Recognition of a Saganbacteria CARD domain-containing protein by an antibody Fv

A valine at the end of a helix marked this site on a CARD domain-containing protein from Saganbacteria, offering both a hydrophobic side chain and a backbone open to hydrogen bonding.

Target: MADNDAIIKLQEDIKRFLEVYQVLSPEGKAQFEAQMAGAIKDRDEKTKKLYQALLQAAKDGREIEEAIEEMKKASSS

Starting Fv: VH: QVQLQQSGPELVKPGVSVKISCKASGYTFTRYLTYWVKQRPGQGLEWIGWINPRKGSTKYNEKFKGKATLTADTSSSTASMQLSSLTSEDSAVYFCARNDSFGFLYWGQGTSVTVSS VL: DIVLTQSPASLAVSLGQRATISCRASESLYFFGFDYLNWYQQKPGQPPKLLIYRASTLQSGIPARFSGSGSRTDFTLTINPVEADDVATYYCQQFLYIPLTFGSGTKLEIK

Predicted complex (target, then binder):
């Protein structure tokens, strides 16, 4: 299937994740993290690693471009 | 209890700058973003930006870049917004707000800015 | 920028009746199990007051006669029954995309 569409979708999800995470209060961040953990609990380990790396990038306050590079590294290991 | 106390109304001439303050109490100022919102008379609400008081980092609505400058003083738990080069379009009530979970639960009382020629 | 279109712009409702306010988003507000749509009430001379967050979650201290529904792009605030204290302007607001944006507002009156 079209790998370009999957890459665009991932980049859009990263951008959305970082933007929403920035606007949430500490209490909202905790709720968002719990929701995300539930949403991915039955996914494969590669997907879980990807979202764990994304969460860490958001916590570190990384820019979207940096987060995309970290996600690429996490998905290739 | 959480409170955001804003500075008083401003009546100014075009071309000058004003600074609106927002003093926070009842919570740890550095743990929460402080947001700023504009409301022109009889019109809706526009998000201006936020500031992270701990890091000093800011995010602006592109519409307000160059117009608004957000700062925070952690020693006094006070966020401030400076509006530069004022025109009649800047006449509005300006609110500060703190996020809570997924929304703006806590708001300042508003500061009216009137720019008259 | 995400445009939130509210309808109607104003409505008049009799005391004890149901008021329904619509908010349509130009993009889906759903992300990882939440819809990032909030509702506020604003009375003249006051700041907005948060009623509903995440489309349907009632903020603590808000009467149960306020409810929110909808998902993705179509959302509804319902006030049932309407009371005199509900005379105000109501705004939806999205909390997913930057810049954060508000709807155009719906003014509620008692007829």
């Amino acid at each position: 299937m079209a790998d370009n569409d999957a890459i665009i979708k991932l980049q859009e999800d990263i951008k959305r994740f970082l933007e929403v995470y920035q606007v949430l209060s500490p209490e909202g961040k905790a709720q968002f993290e719990a929701q995300m953990a539930g949403a991915i609990k039955d996914r494969d380990e590669k997907t879980k690693k990807l979202y764990q790396a994304l969460l860490q990038a958001a916590k570190d306050g990384r820019e979207i471009e940096e987060a995309i590079e970290e996600m690429k590294k996490a998905s290739s290991s | 209890q959480v409170q955001l106390q804003q500075s008083g109304p401003e009546l100014v001439k075009p071309g000058v700058s004003v600074k609106i303050s927002c003093k926070a109490s009842g919570y740890t100022f550095t743990r929460y973003l402080t947001y700023w919102v504009k409301q022109r008379p009889g019109q809706g609400l526009e998000w201006i930006g936020w500031i992270n008081p701990r890091k000093g980092s800011t995010k602006y609505n592109e519409k307000f870049k160059g117009k608004a400058t957000l700062t925070a003083d952690t020693s006094s738990s006070t966020a401030s917004m400076q509006l530069s080069s004022l025109t009649s379009e800047d006449s509005a009530v300006y609110f500060c707000a703190r996020n809570d979970s997924f929304g703006f639960l806590y708001w300042g009382q508003g500061t009216s800015v009137t720019v008259s020629s | 920028d995400i445009v939130l279109t509210q309808s109607p712009a104003s409505l008049a409702v009799s005391l004890g009746q149901r008021a329904t306010i619509s908010c349509r988003a130009s993009e889906s507000l759903y992300f990882f199990g939440f819809d990032y749509l909030n509702w506020y009430q604003q009375k003249p001379g006051q700041p907005p007051k948060l009623l509903i967050y995440r489309a349907s979650t009632l903020q603590s201290g808000i009467p149960a006669r306020f409810s929110g529904s909808g998902s993705r792009t179509d959302f509804t605030l319902t006030i049932n029954p309407v009371e005199a204290d509900d005379v105000a302007t109501y705004y939806c607001q999205q909390f997913l995309y930057i810049p954060l944006t508000f709807g155009s507002g719906t003014k509620l009156e008692i007829k």

Every verdict on binding, like every structure, came from prediction rather than measurement. Numbering is sequential along each chain, and "the parent" means the best design at the time.

Design 1. The affinity of the heavy-chain Y35→D/light-chain F31→Y variant probably sank far below the parent's. Y35 had hydrogen-bonded to the backbone of that valine, target V23, while F31 had lain against target D13, R16, F17 and F32. Both sites became more polar, but no reliable pose emerged to show which mattered.

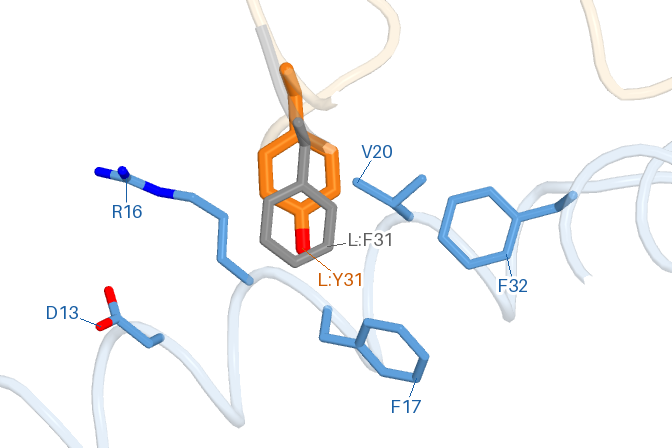
Light-chain F31→Y, with the old side chain gray, the new one orange, and target D13, R16, F17, V20 and F32 blue. Throughout, dashed lines are the polar contacts of just the one model drawn; a bond that most other predictions lack is treated as absent in the text.

Design 2. Light-chain G33→S/Y36→E, placed in the parent, shifted predicted binding very unfavorably. Y36 had covered target V20 and F32, and G33 had grazed Q35; neither replacement kept a steady contact. A carboxylate was probably a poor substitute for a ring on that hydrophobic surface.

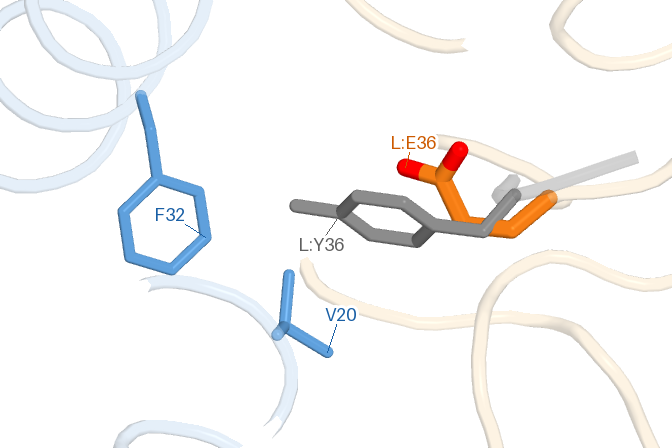
Light-chain Y36→E beside target V20 and F32.

Design 3. The binder was altered by heavy-chain R31→L/W50→S, and its modelled grip loosened. Leucine only brushed target P26, where arginine had rested, and serine kept just a faint touch on target V23. Heavy-chain N99 also lost its hydrogen bond to the V23 backbone.

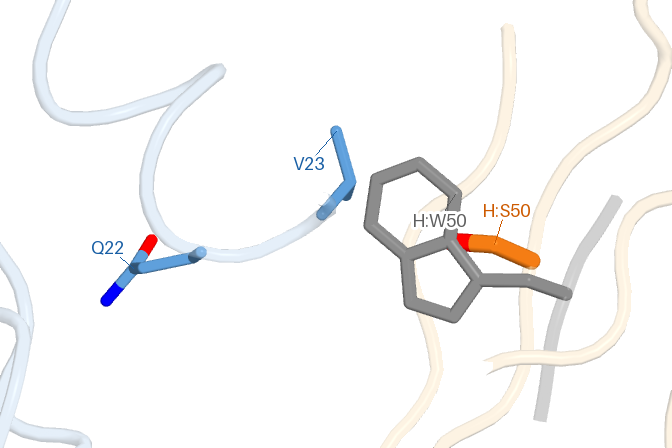
Heavy-chain W50→S beside target Q22 and V23.

Design 4. Against the parent, heavy-chain L33→A/light-chain R54→Q was predicted to give a better binder. Alanine settled onto target V23, which leucine had only skimmed, perhaps because its smaller size allowed a closer approach. Glutamine, able both to donate and to accept hydrogen bonds, kept arginine's bond to target Q31 and added one to Q35. Heavy-chain K59 gained a salt bridge with target E19. Both changes were carried forward.

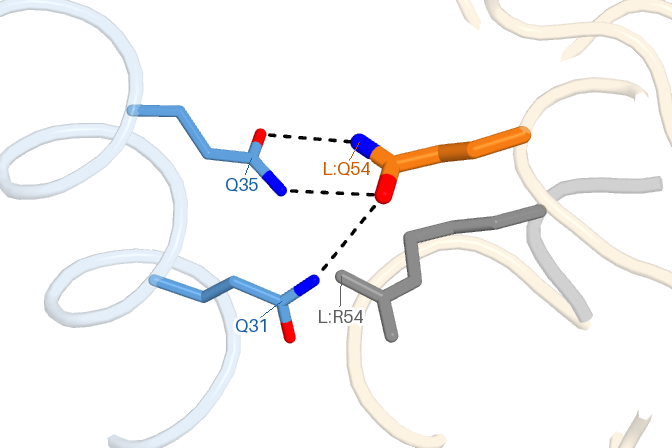
Light-chain R54→Q beside target Q31 and Q35.

Design 5. By the model's reckoning, heavy-chain Y35→L/light-chain F34→T bound about as well as the parent, which was retained. Leucine gave up a contact with target V23 that was already marginal. Threonine stayed against target Q35 and added a hydrogen bond to it, while heavy-chain S101 lost one to target Q31.

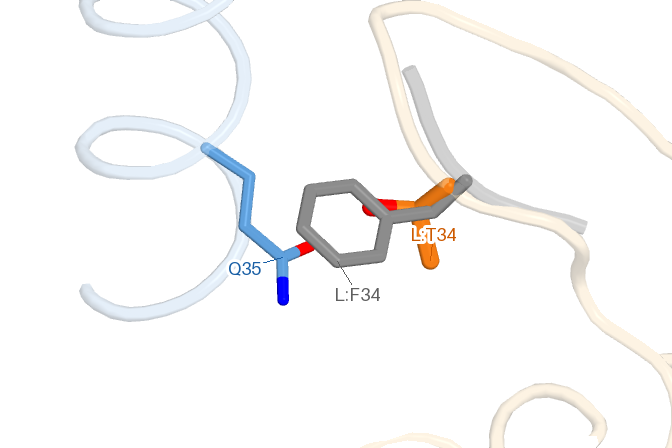
Light-chain F34→T beside target Q35.

Design 6. With light-chain Q54→M/Y97→L, predicted binding worsened. Methionine could not reproduce the amide's hydrogen bonds to target Q31 and Q35. Leucine kept tyrosine's contact with target R16 but lost F17, and the pose moved.

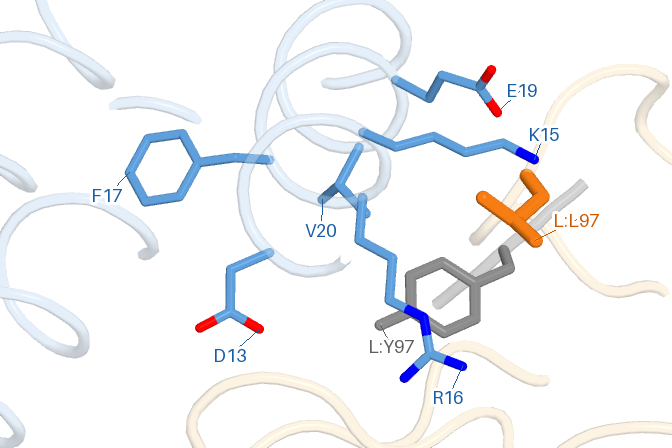
Light-chain Y97→L near target R16, F17, E19 and V20.

Design 7. The light-chain Y53→R variant's affinity probably stayed level with the parent's. Either side chain at this framework position merely grazed target Q31, which suggested that the new charge had little to act on. The change was not kept.

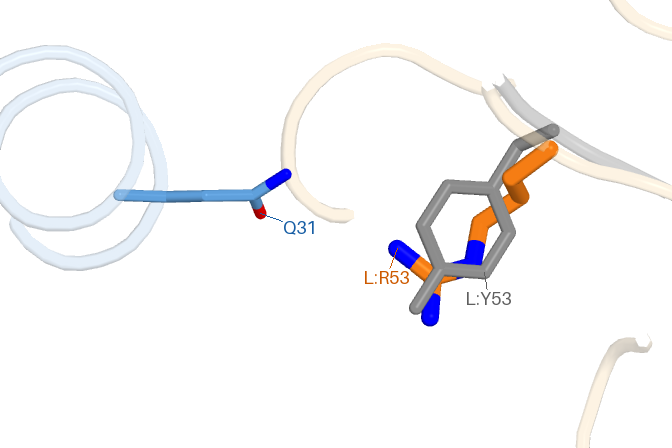
Light-chain Y53→R beside target Q31.

Design 8. Light-chain Y36→E/L100→Y shifted computed binding sharply for the worse. In the parent, Y36 had hydrogen-bonded to target Q35 and L100 had lightly touched V20. The variant could not be placed with confidence, leaving the cause open, although both designs carrying this glutamate had now fared badly.

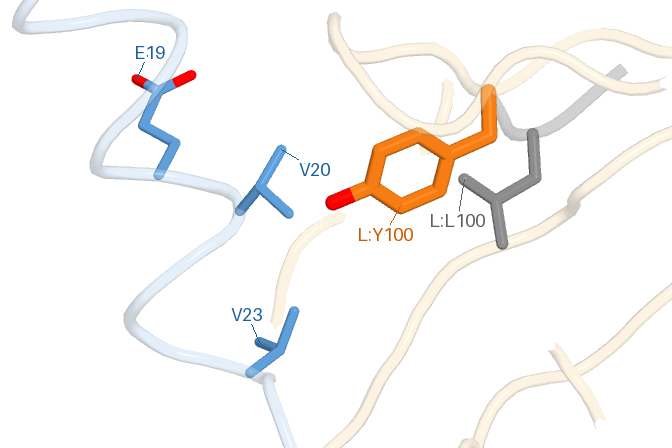
Light-chain L100→Y near target E19, V20 and V23.

Design 9. Light-chain F95→I alone tightened the predicted grip. The ring had only skirted target V20 and L24, whereas isoleucine sat against V23, its compact, branched shape apparently fitting better. In the shifted pose, heavy-chain N99 regained its bond to the target V23 backbone and its contact with S25, although heavy-chain K59 lost the salt bridge to target E19. This design became the parent.

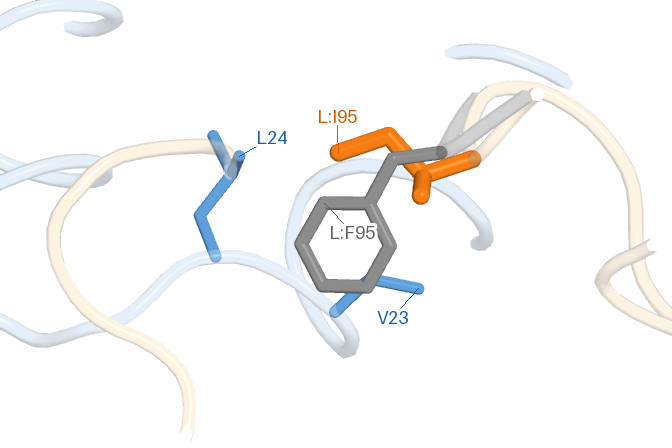
Light-chain F95→I beside target V23 and L24, with the old binder laid onto the new pose.

Design 10. Light-chain F31→H/L96→Y was predicted to leave a far poorer binder. Histidine kept target D13, F17 and F32 but let go of R16. L96 had lain against target R16 and V20 and bonded to R16 through its own backbone; the bulkier tyrosine met F17 instead. The pose moved, and heavy-chain S101 lost its backbone pairing with target S25.

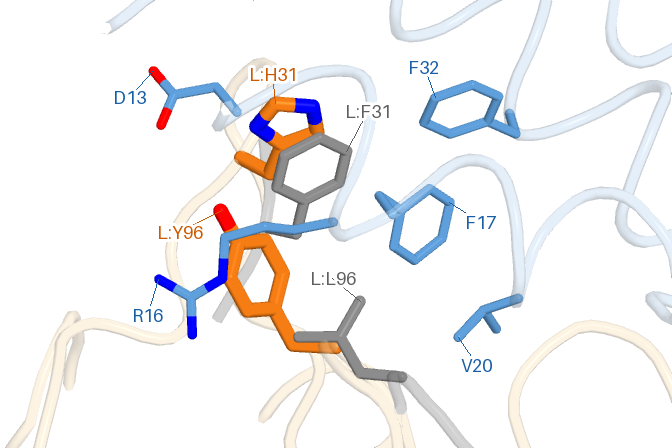
Light-chain F31→H/L96→Y near target D13, R16, F17, V20 and F32.

Design 11. By the model's reckoning, heavy-chain Y32→W/light-chain F32→Q bound much more weakly than the parent. The tyrosine had spanned target S25, P26 and E27 and hydrogen-bonded to E27, while the phenylalanine had touched target M36. Tryptophan may have fitted the tyrosine's place poorly, but there was no dependable pose to confirm this.

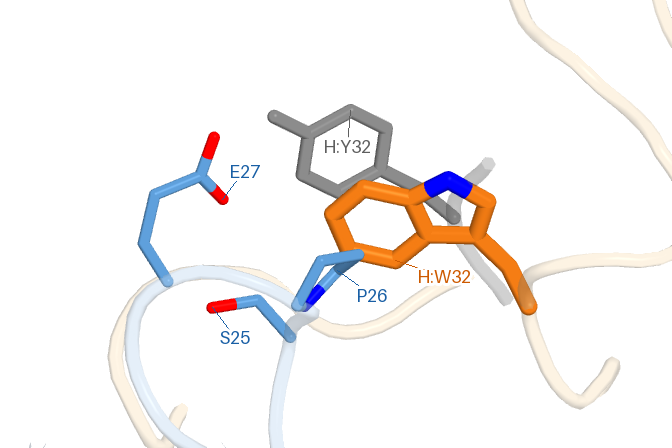
Heavy-chain Y32→W beside target S25, P26 and E27.

Design 12. With heavy-chain R31→V/W50→Q, predicted binding held, and the parent stayed. Valine, like arginine in this pose, hardly reached target P26. Glutamine exchanged tryptophan's packing against target Q22 and V23 for a hydrogen bond to the Q22 backbone, a possible compensation that serine had not supplied in design 3.

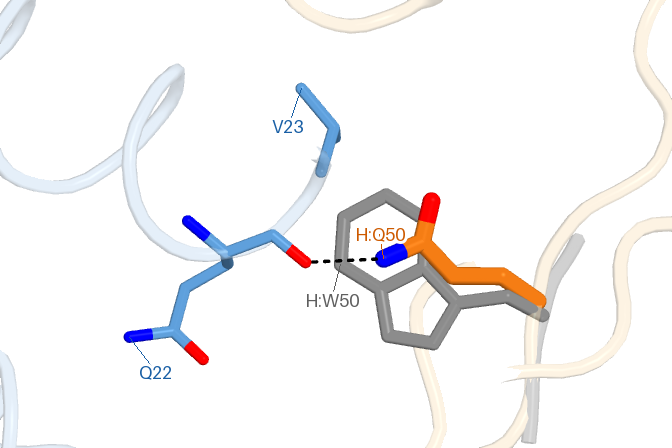
Heavy-chain W50→Q beside target Q22 and V23.

Design 13. The heavy-chain S101→D variant's affinity probably fell below the parent's. Serine had hydrogen-bonded to target Q31 and, through its backbone, twice to S25. Aspartate kept none of these bonds, and as the pose moved, heavy-chain Y32 lost target P26 and E27. Another negative charge beside heavy-chain D100, already close to target E27, was plausibly repelled.

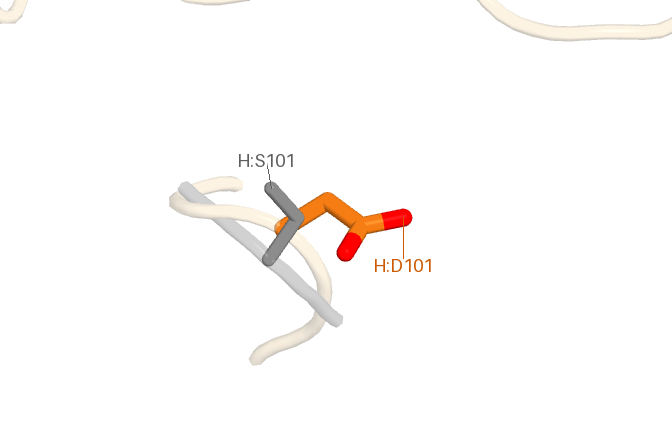
Heavy-chain S101→D, with the old binder laid onto the new pose.

Design 14. Light-chain F34→I, placed in the parent, left computed binding about where it was and was not adopted. Isoleucine kept target Q35 but gave up Q31 and F32, and two hydrogen bonds to Q31 disappeared elsewhere. Light-chain Y36 took up contact with target F32, perhaps offsetting the losses.

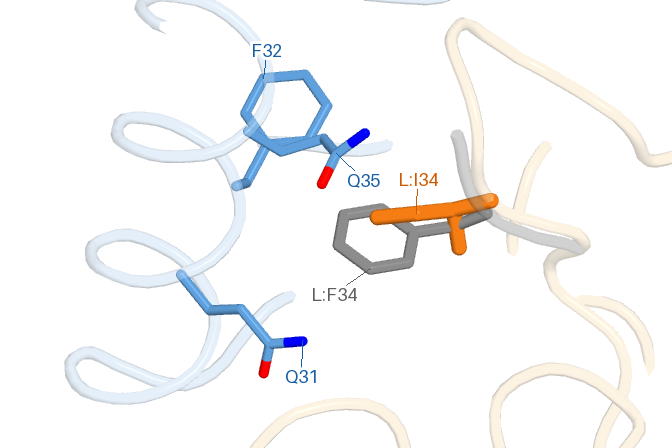
Light-chain F34→I beside target Q31, F32 and Q35.

Design 15. The binder was altered by light-chain F34→Y/Y97→P, and its modelled grip slackened. The new tyrosine retained only target Q35, as the tolerated isoleucine had, which cast suspicion on proline. That residue abandoned target R16 and may have reshaped the loop, since neighboring light-chain L96 lost its backbone bond to the same arginine.

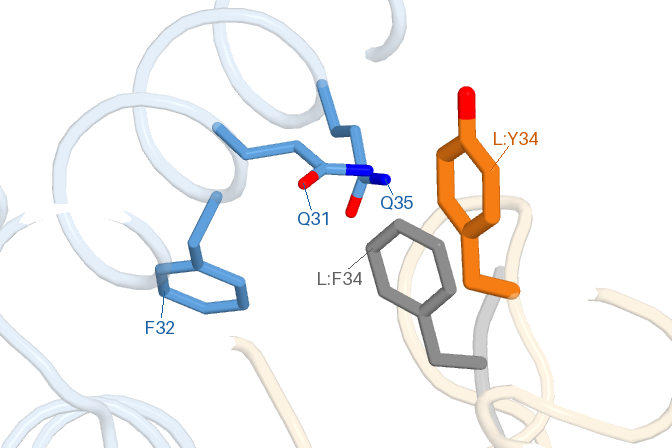
Light-chain F34→Y beside target Q31, F32 and Q35.

Design 16. Against the parent, heavy-chain D100→W/light-chain F32→A was predicted to make a better binder. Aspartate had held a like charge near target E27; tryptophan packed against that glutamate instead. Alanine touched target F32, whereas the ring it replaced had reached M36. Relief of repulsion was a likely contributor, though neither change was tested alone. Both were carried forward.

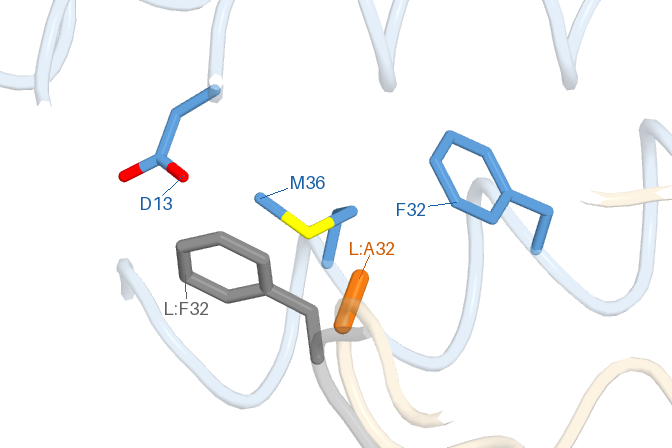
Light-chain F32→A near target D13, F32 and M36.

Design 17. By the model's reckoning, light-chain Y97→W/L100→F was a far weaker binder than the parent. Tryptophan extended from target R16 onto D13 and F17, while phenylalanine traded target V23 for V20. The pose shifted and heavy-chain S101 lost its backbone pairing with target S25, suggesting that the larger rings gained local contact at the expense of overall fit.

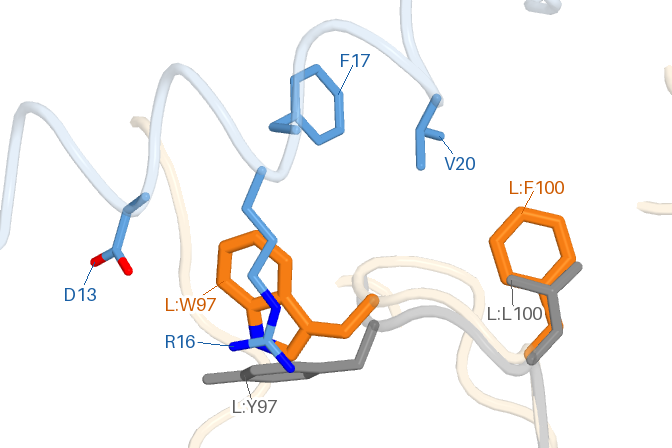
Light-chain Y97→W/L100→F near target D13, R16, F17 and V20, with the old binder laid onto the new pose.

Design 16 was the best overall and was predicted to bind far better than the start. It carried heavy-chain L33→A/D100→W and light-chain F32→A/R54→Q/F95→I.

Final Fv: VH: QVQLQQSGPELVKPGVSVKISCKASGYTFTRYATYWVKQRPGQGLEWIGWINPRKGSTKYNEKFKGKATLTADTSSSTASMQLSSLTSEDSAVYFCARNWSFGFLYWGQGTSVTVSS VL: DIVLTQSPASLAVSLGQRATISCRASESLYFAGFDYLNWYQQKPGQPPKLLIYQASTLQSGIPARFSGSGSRTDFTLTINPVEADDVATYYCQQILYIPLTFGSGTKLEIK

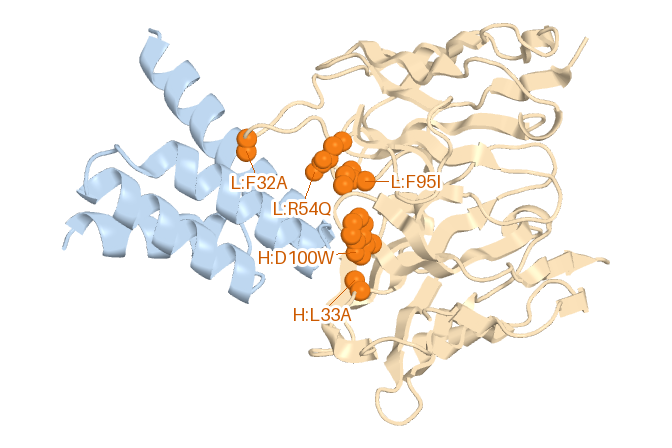
The final complex, with the target pale blue, the binder pale orange and the changed side chains as orange spheres.

The predictions favored compact aliphatic packing around target V20 and V23, supplied by light-chain I95, L96 and L100. Aromatic light-chain F31, Y36 and Y97 covered the helix from target D13 to V20, and the neutral amide of light-chain Q54 met target Q31. Heavy-chain Y35, N99 and S101 hydrogen-bonded to the target backbone at V23 and S25, flanked by the uncharged rings of heavy-chain Y32, W100 and F102. Light-chain positions 34 and 53 were more forgiving.

The predictions disfavored aspartate at heavy-chain 101. Paired changes also argued, less directly, against aspartate at heavy-chain 100, glutamate at light-chain 36, more polar rings at light-chain 31, bulky aromatics at light-chain 96 or 100, and replacing heavy-chain Y32 or light-chain Y97. A salt bridge to target E19 was a poor guide, appearing in better and worse designs alike; what the predictions favored was a close fit around V23 with the backbone bonds to S25 intact.